The target is the toxin RelG.

Target sequence: MKVYQVALERNAQKTLKKMDPQQARIIMAWIKKNLVGTDDPRRHGKGLVANHSGEWRYRIGDYRLIADIQDETITILILEIGHRRDIYK

Starting minibinder sequence: QPLEEYKGIYYEDGLLVLELPPAGASEEVLRKADRGIELAFDIFLADDDDEDDDDLTERLAQAYEYAFSQQ

A model of the two together, with the target as the first chain:
């Protein structure tokens, strides 16, 4: 049984440090509850329509996570975190 | 004592990694791990954005150990 770990890339880390701390805690709690240790990293969210690569988008309230789901390393790599107003998708 | 290998949150090669506690951990161990992750995340959020990743990793590990020393 494969269970995924989660890693945050530098840009995602910087975004968490700049946002309201309570919102950052909400996002991290969601990641811990839904992504860390999951055997189905695609249970939540959806693939990006224009891309056929591995990029995935999760929705947490008004925030979006852009992820690269790396099945070979069993890792969900969070590339970016942004408010829906800043991500026009 | 099944958590010796579990780090919670740690820094590796510029990535912030979140680990799941081992399967079968007791409710008390899961609660302590959860608290440790909360403390470590607060340290991460307060960290100045400089180049010393090794210092941050050590501070995260200390927060985790502190949470497990508390009842």
């Amino acid at each position: 049984m494969k269970v995924y770990q989660v890693a945050l890339e530098r840009n995602a880390q910087k975004t968490l440090k700049k946002m309201d701390p309570q919102q950052a805690r909400i996002i991290m709690a969601w990641i811990k509850k839904n992504l860390v240790g999951t055997d189905d990293p695609r249970r939540h969210g959806k693939g990006l329509v224009a891309n056929h690569s591995g990029e995935w988008r999760y929705r947490i309230g008004d925030y979006r996570l852009i992820a690269d789901i790396q099945d070979e390393t069993i890792t969900i790599l969070i590339l970016e975190i942004g408010h829906r107003r800043d991500i026009y998708k | 004592q099944p958590l010796e290998e579990y780090k919670g949150i740690y820094y590796e090669d510029g990535l912030l990694v979140l680990e799941l506690p081992p399967a079968g951990a007791s409710e008390e161990v899961l609660r302590k791990a959860d608290r440790g992750i909360e403390l470590a995340f607060d340290i991460f959020l307060a960290d100045d954005d400089d180049e010393d990743d090794d210092d941050l990793t050590e501070r995260l590990a200390q927060a985790y150990e502190y949470a497990f020393s508390q009842q």

All structures and outcomes here are computed rather than measured, so real binding may differ.

Problem: Does Ile37Phe, in the binder's first helix, cost us anything in binding to RelG?

Solution: No, predicted binding improves greatly. Ile37 rests against target Lys32 alone, whereas Phe37 also reaches target Met28. Binder Leu18 gains contacts too, with target Val6 and Leu8. The larger ring probably fills space between the methionine and the nonpolar stem of the lysine. This variant becomes the reference, the best design so far, on which we build and against which we compare.

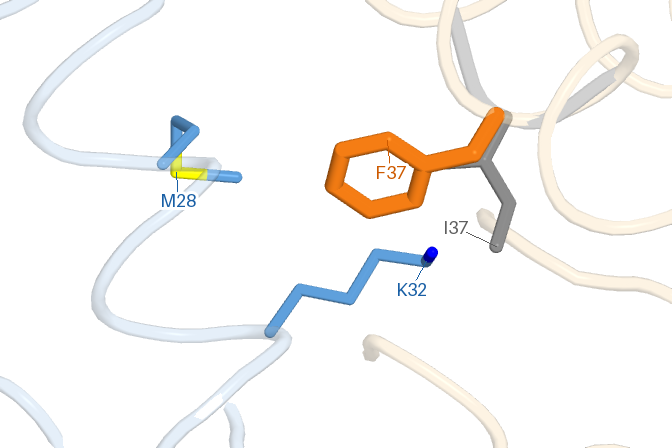
Ile37Phe beside target Met28 and Lys32, with the old side chain in gray, the new one in orange and target residues in blue. The close-ups each come from a single predicted structure, whose polar contacts are dashed; the description keeps to bonds found in a majority of the models.

Problem: Should we worry about binding if we make Leu15Tyr in the binder's second strand?

Solution: No, the prediction is about the same. Leu15 lies against target Ala7, Glu9 and Leu77, and tyrosine keeps the last two while losing Ala7. The extra bulk finds no new partner, and we keep Leu15.

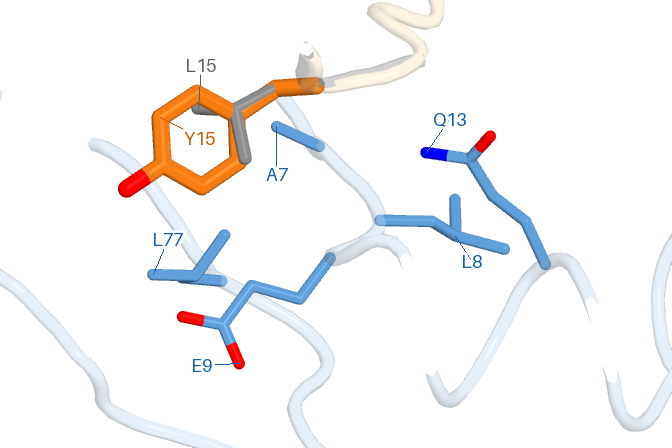
Leu15Tyr with target Ala7, Glu9, Leu77 and their neighbors.

Problem: True or false: with Asp34Asn in its first helix, the binder no longer binds as well as the reference.

Solution: False; it is predicted to bind about as well. Asp34 forms a salt bridge with target Lys32, and asparagine, similar in size but neutral, hydrogen bonds to the same lysine. A short polar side chain seems sufficient here, even without a charge. The reference is unchanged.

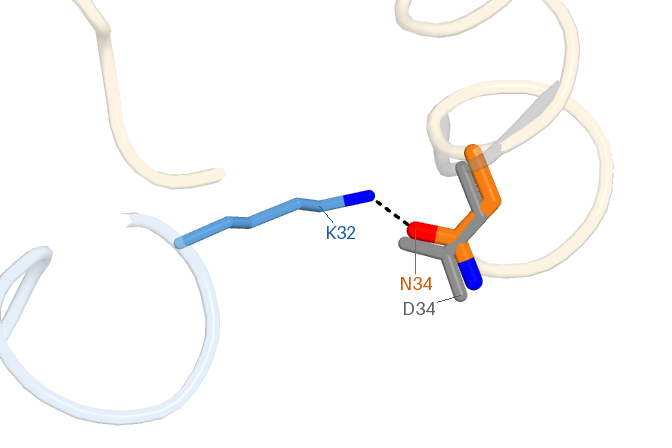
Asp34Asn next to target Lys32.

Problem: What does Leu20Pro, in the loop after the binder's second strand, do to affinity?

Solution: It raises the predicted affinity. Proline keeps leucine's contacts with target Val36 and Gly37 and adds target Gln5, while binder Asp34 now nestles against target Lys32. Proline's ring restricts the backbone, so it may hold the loop in a shape that suits this surface. We carry Pro20 forward.

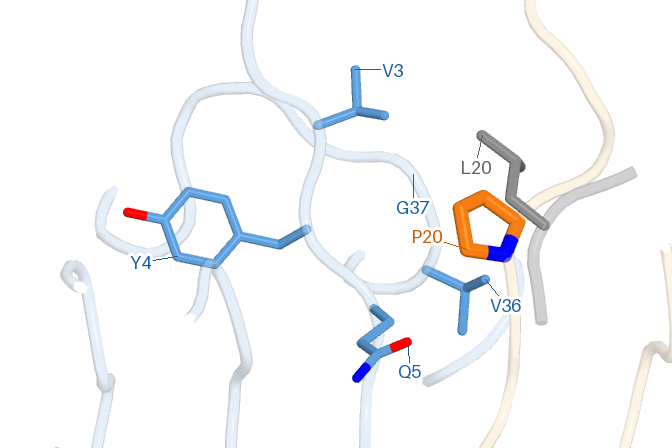
Leu20Pro among target Val3, Tyr4, Gln5, Val36 and Gly37.

Problem: Is the Leu15Arg variant predicted to be a better binder than the reference?

Solution: No, it is predicted to be comparable. Like tyrosine at this strand position, arginine touches target Glu9 and Leu77 but gives up Ala7. It also forms a salt bridge with Glu9, whose benefit may be offset by the lost contact or the cost of stripping water from two charges. Leu15 stays.

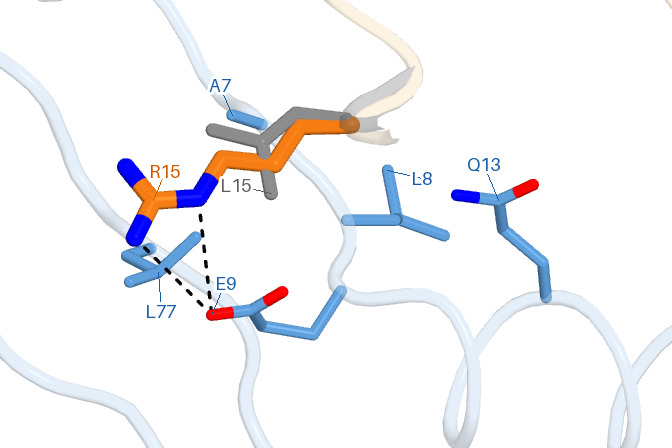
Leu15Arg with target Ala7, Glu9, Leu77 and their neighbors.

Problem: Is binding impaired by Phe41Met, in the binder's first helix?

Solution: No, it is preserved in the model. Phe41 spans target Leu16, Ala24, Arg25 and Met28, while methionine retains only Met28. The ring's broad footprint apparently contributes less than its appearance suggests. With no gain, the reference stands.

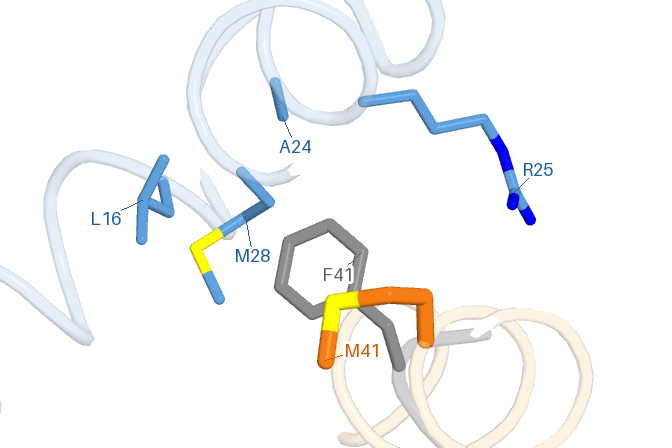
Phe41Met facing target Leu16, Ala24, Arg25 and Met28.

Problem: Does Phe41Leu, at the same position, cost us any binding?

Solution: No, predicted binding holds. Leucine stays against target Arg25 and Met28 but lets go of target Leu16 and Ala24. This again suggests that an aromatic ring is optional at binder position 41. We leave the reference as it is.

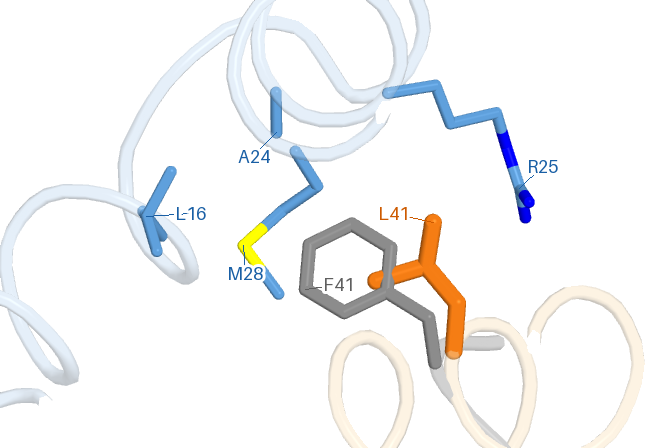
Phe41Leu facing target Leu16, Ala24, Arg25 and Met28.

Problem: Should we worry about binding if we make Phe37Arg in the binder's first helix?

Solution: Yes, binding is predicted to worsen sharply. Arginine still lies along target Lys32 but loses target Met28, and binder Leu18 parts from target Leu8. The mutation removes a nonpolar ring and places a positive charge beside a lysine, and both changes plausibly hurt. We keep Phe37, the only one of the three residues tried here that reaches Met28.

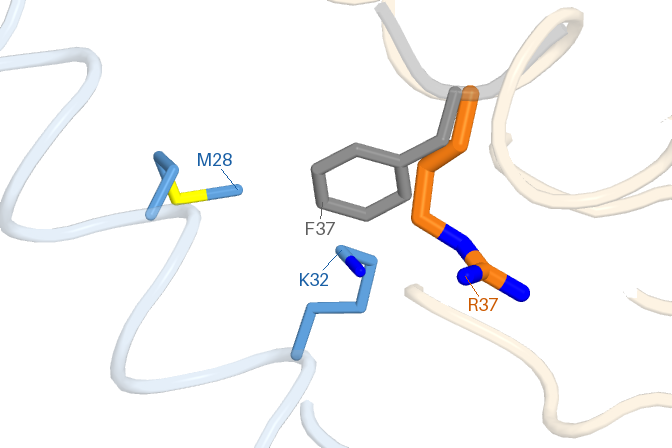
Phe37Arg beside target Met28 and Lys32.

Problem: True or false: with Leu18Ile in its second strand, the binder binds less well than the reference.

Solution: False; modelled binding is about equal. Isoleucine keeps the backbone hydrogen bond to target Val6 and the contact with target Val36, but loses leucine's packing against target Val6, Leu8 and Met28. Meanwhile, binder Leu16 picks up Leu8. The intact strand pairing and this help from a neighbor may explain the tolerance. Leu18 remains.

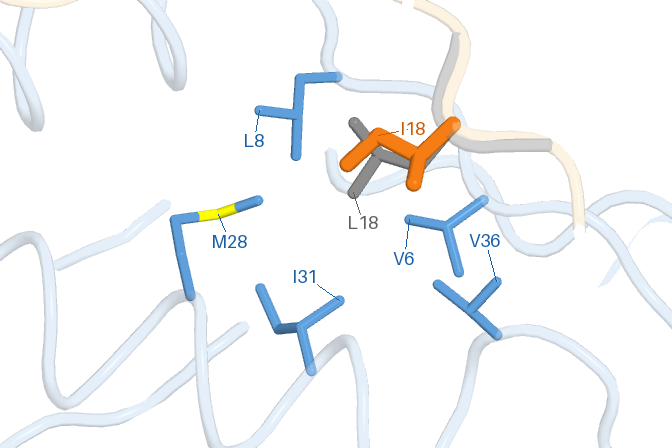
Leu18Ile among target Val6, Leu8, Met28, Ile31 and Val36.

Problem: What do Asp34Glu in the binder's first helix and Arg59Ala in its second do to affinity together?

Solution: They lower the predicted affinity. Asp34 both leans on target Lys32 and pairs with its charge, whereas Glu34 hardly reaches it. Binder position 59 has no lasting contact with RelG as either arginine or alanine. Since asparagine is tolerated at 34, glutamate's extra length is a reasonable suspect, but Arg59Ala could act through the binder's own fold, and this variant cannot separate them. Neither is kept.

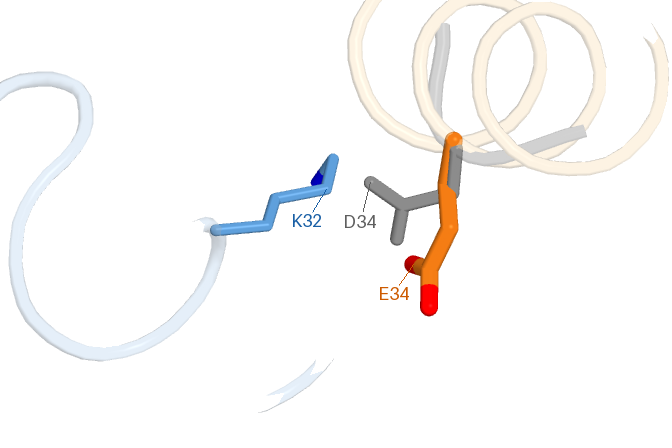
Asp34Glu next to target Lys32.

Problem: Is the variant with Val17Thr in the second strand and Phe44Gln in the first helix predicted to be the better binder?

Solution: No, it is predicted to be much worse. Threonine touches target Gln5, as the similarly shaped valine does. Phe44, however, sits against target Gln13, Leu16 and Lys17, while glutamine loses Leu16 and only grazes the other two. Binder Leu18 also loses its packing against target Val6 and Leu8. Removing the ring from a patch built around a leucine is the likelier cause, although a more polar residue at 17 may share the blame. We retain Val17 and Phe44.

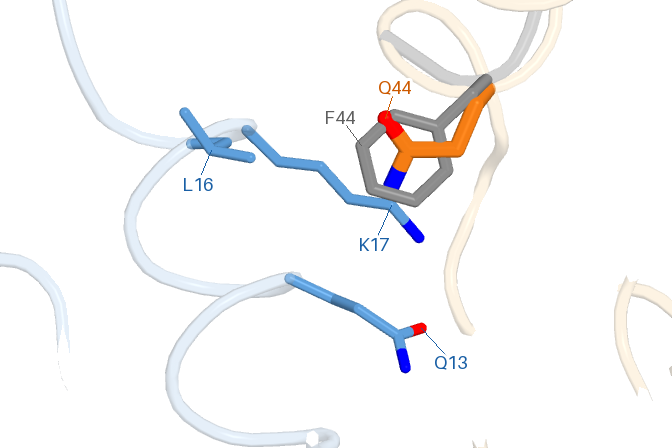
Phe44Gln with target Gln13, Leu16 and Lys17.

Problem: Is binding impaired by Phe41Ile together with Asp42Asn, its neighbor in the binder's first helix?

Solution: No, it is expected to be preserved. Of the ring's partners on RelG, Ile41 keeps only Met28, and Asn42 replaces the salt bridge to target Arg25 with a hydrogen bond. Neither the ring nor the charge appears essential here. The reference does not change.

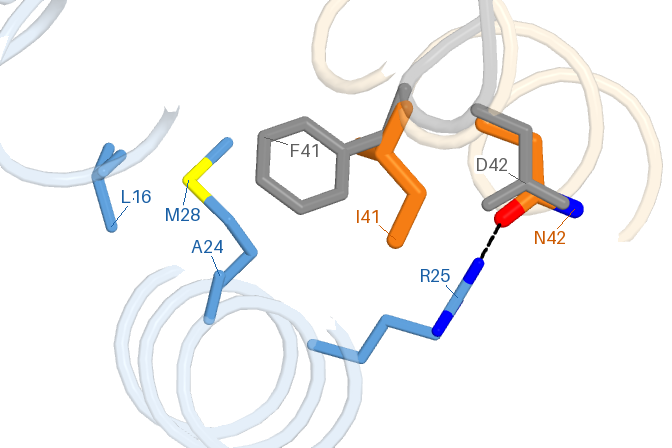
Phe41Ile and Asp42Asn facing target Leu16, Ala24, Arg25 and Met28.

Problem: Do Phe41Thr in the binder's first helix and Asp47Ser in the following loop cost us anything in binding?

Solution: No, together they bring a predicted gain. Thr41 touches only target Met28. Ser47 makes a hydrogen bond to target Lys17, where aspartate has a salt bridge and a backbone hydrogen bond. Packing against target Leu8 passes from binder Leu18 to binder Leu16. These mostly reduced contacts do not explain the gain, and neither mutation is tested alone, so the credit belongs to the pair. Both enter the reference.

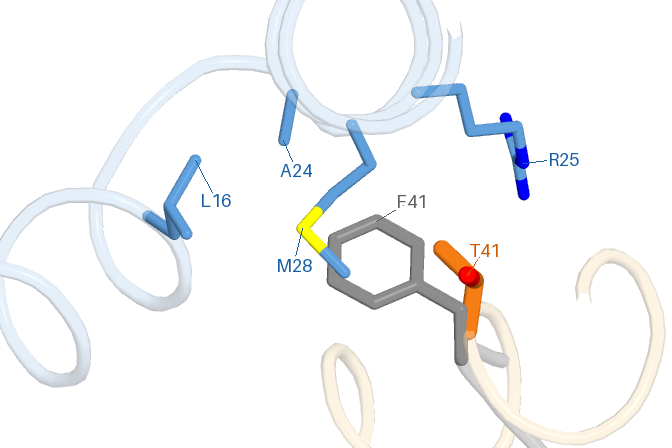
Phe41Thr facing target Leu16, Ala24, Arg25 and Met28.

Problem: Should we worry about binding if we make Gly14His in the loop before the binder's second strand?

Solution: No, it seems to leave predicted binding alone. The backbone hydrogen bond to target Gln13 survives, and histidine adds a hydrogen bond to target Arg10. Such a bond competes with water, which may be why it brings no clear benefit. Gly14 stays.

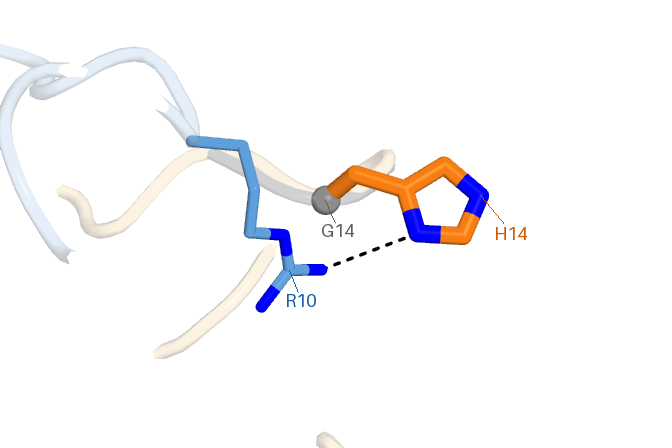
Gly14His near target Arg10.

Problem: True or false: with Asp42Ser in its first helix, the binder no longer binds as well as the reference.

Solution: False; computed binding is much the same. The salt bridge to target Arg25 disappears, and the shorter serine finds no stable partner on RelG. Together with the variant carrying Asn42, this suggests that the charge pair adds little. Asp42 remains.

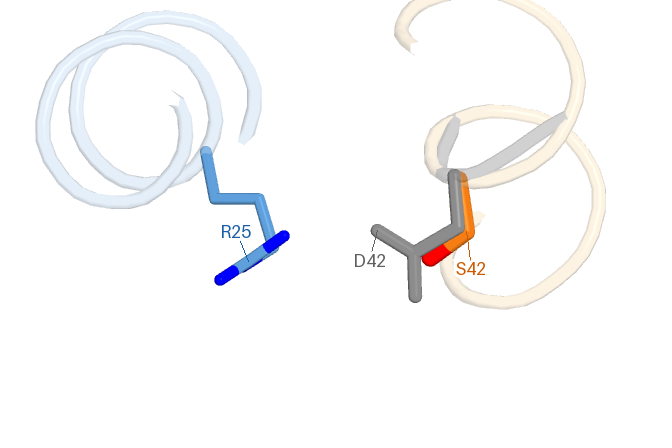
Asp42Ser near target Arg25.

Problem: What does Asp53Leu, in the binder's second helix, do to affinity?

Solution: Nothing meaningful; predicted affinity holds steady. Leucine loses the salt bridge to target Arg10 and makes no lasting contact in its place. Binder Tyr11 also loses its hydrogen bond and packing with target Gln13, so these interactions appear dispensable in this setting. We keep Asp53.

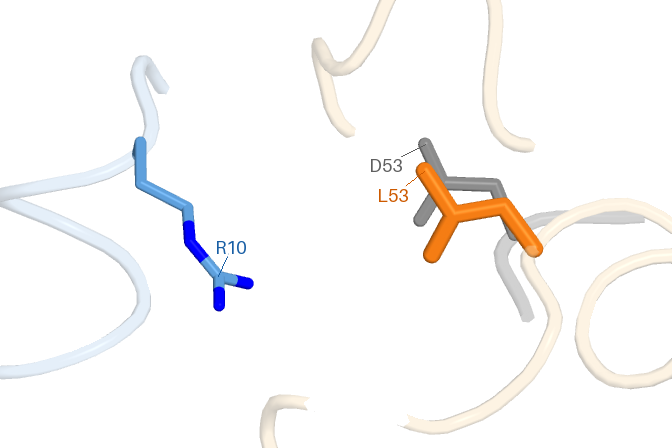
Asp53Leu near target Arg10.

The best design overall carries Leu20Pro, Ile37Phe, Phe41Thr and Asp47Ser. It is predicted to bind far better than the starting design, and its interface is modelled with confidence.

Final sequence: QPLEEYKGIYYEDGLLVLEPPPAGASEEVLRKADRGFELATDIFLASDDDEDDDDLTERLAQAYEYAFSQQ

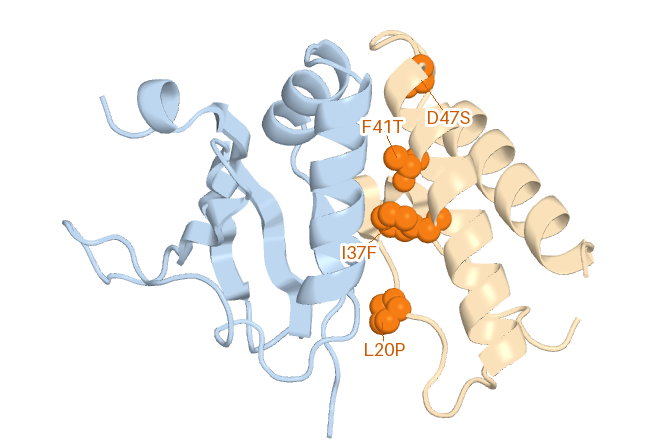
The final complex, with RelG in pale blue, the binder in pale orange and the side chains of Pro20, Phe37, Thr41 and Ser47 as orange spheres.

What, then, does RelG want from a binder? The predictions favor a paired strand alongside a helix with well-placed nonpolar side chains. Binder Leu16 and Leu18 make backbone hydrogen bonds with target Leu8 and Val6, and proline is preferred to leucine at 20, against target Gln5, Val36 and Gly37. On the helix, the clearest preference is for phenylalanine at 37, over target Met28 and Lys32. Phe44 probably plays a similar part over target Gln13, Leu16 and Lys17, though that evidence comes from a double mutation.

Binder position 41 accepts several smaller side chains, all of which still touch target Met28, and threonine there is favored in combination with Ser47. Position 34 suits a short polar residue, aspartate or asparagine, facing target Lys32. Adding polar contacts at 14 or 15, or removing salt bridges at 42 or 53, makes little predicted difference. The predictions argue against arginine at 37 and, less certainly, against glutamine at 44 or the longer glutamate at 34.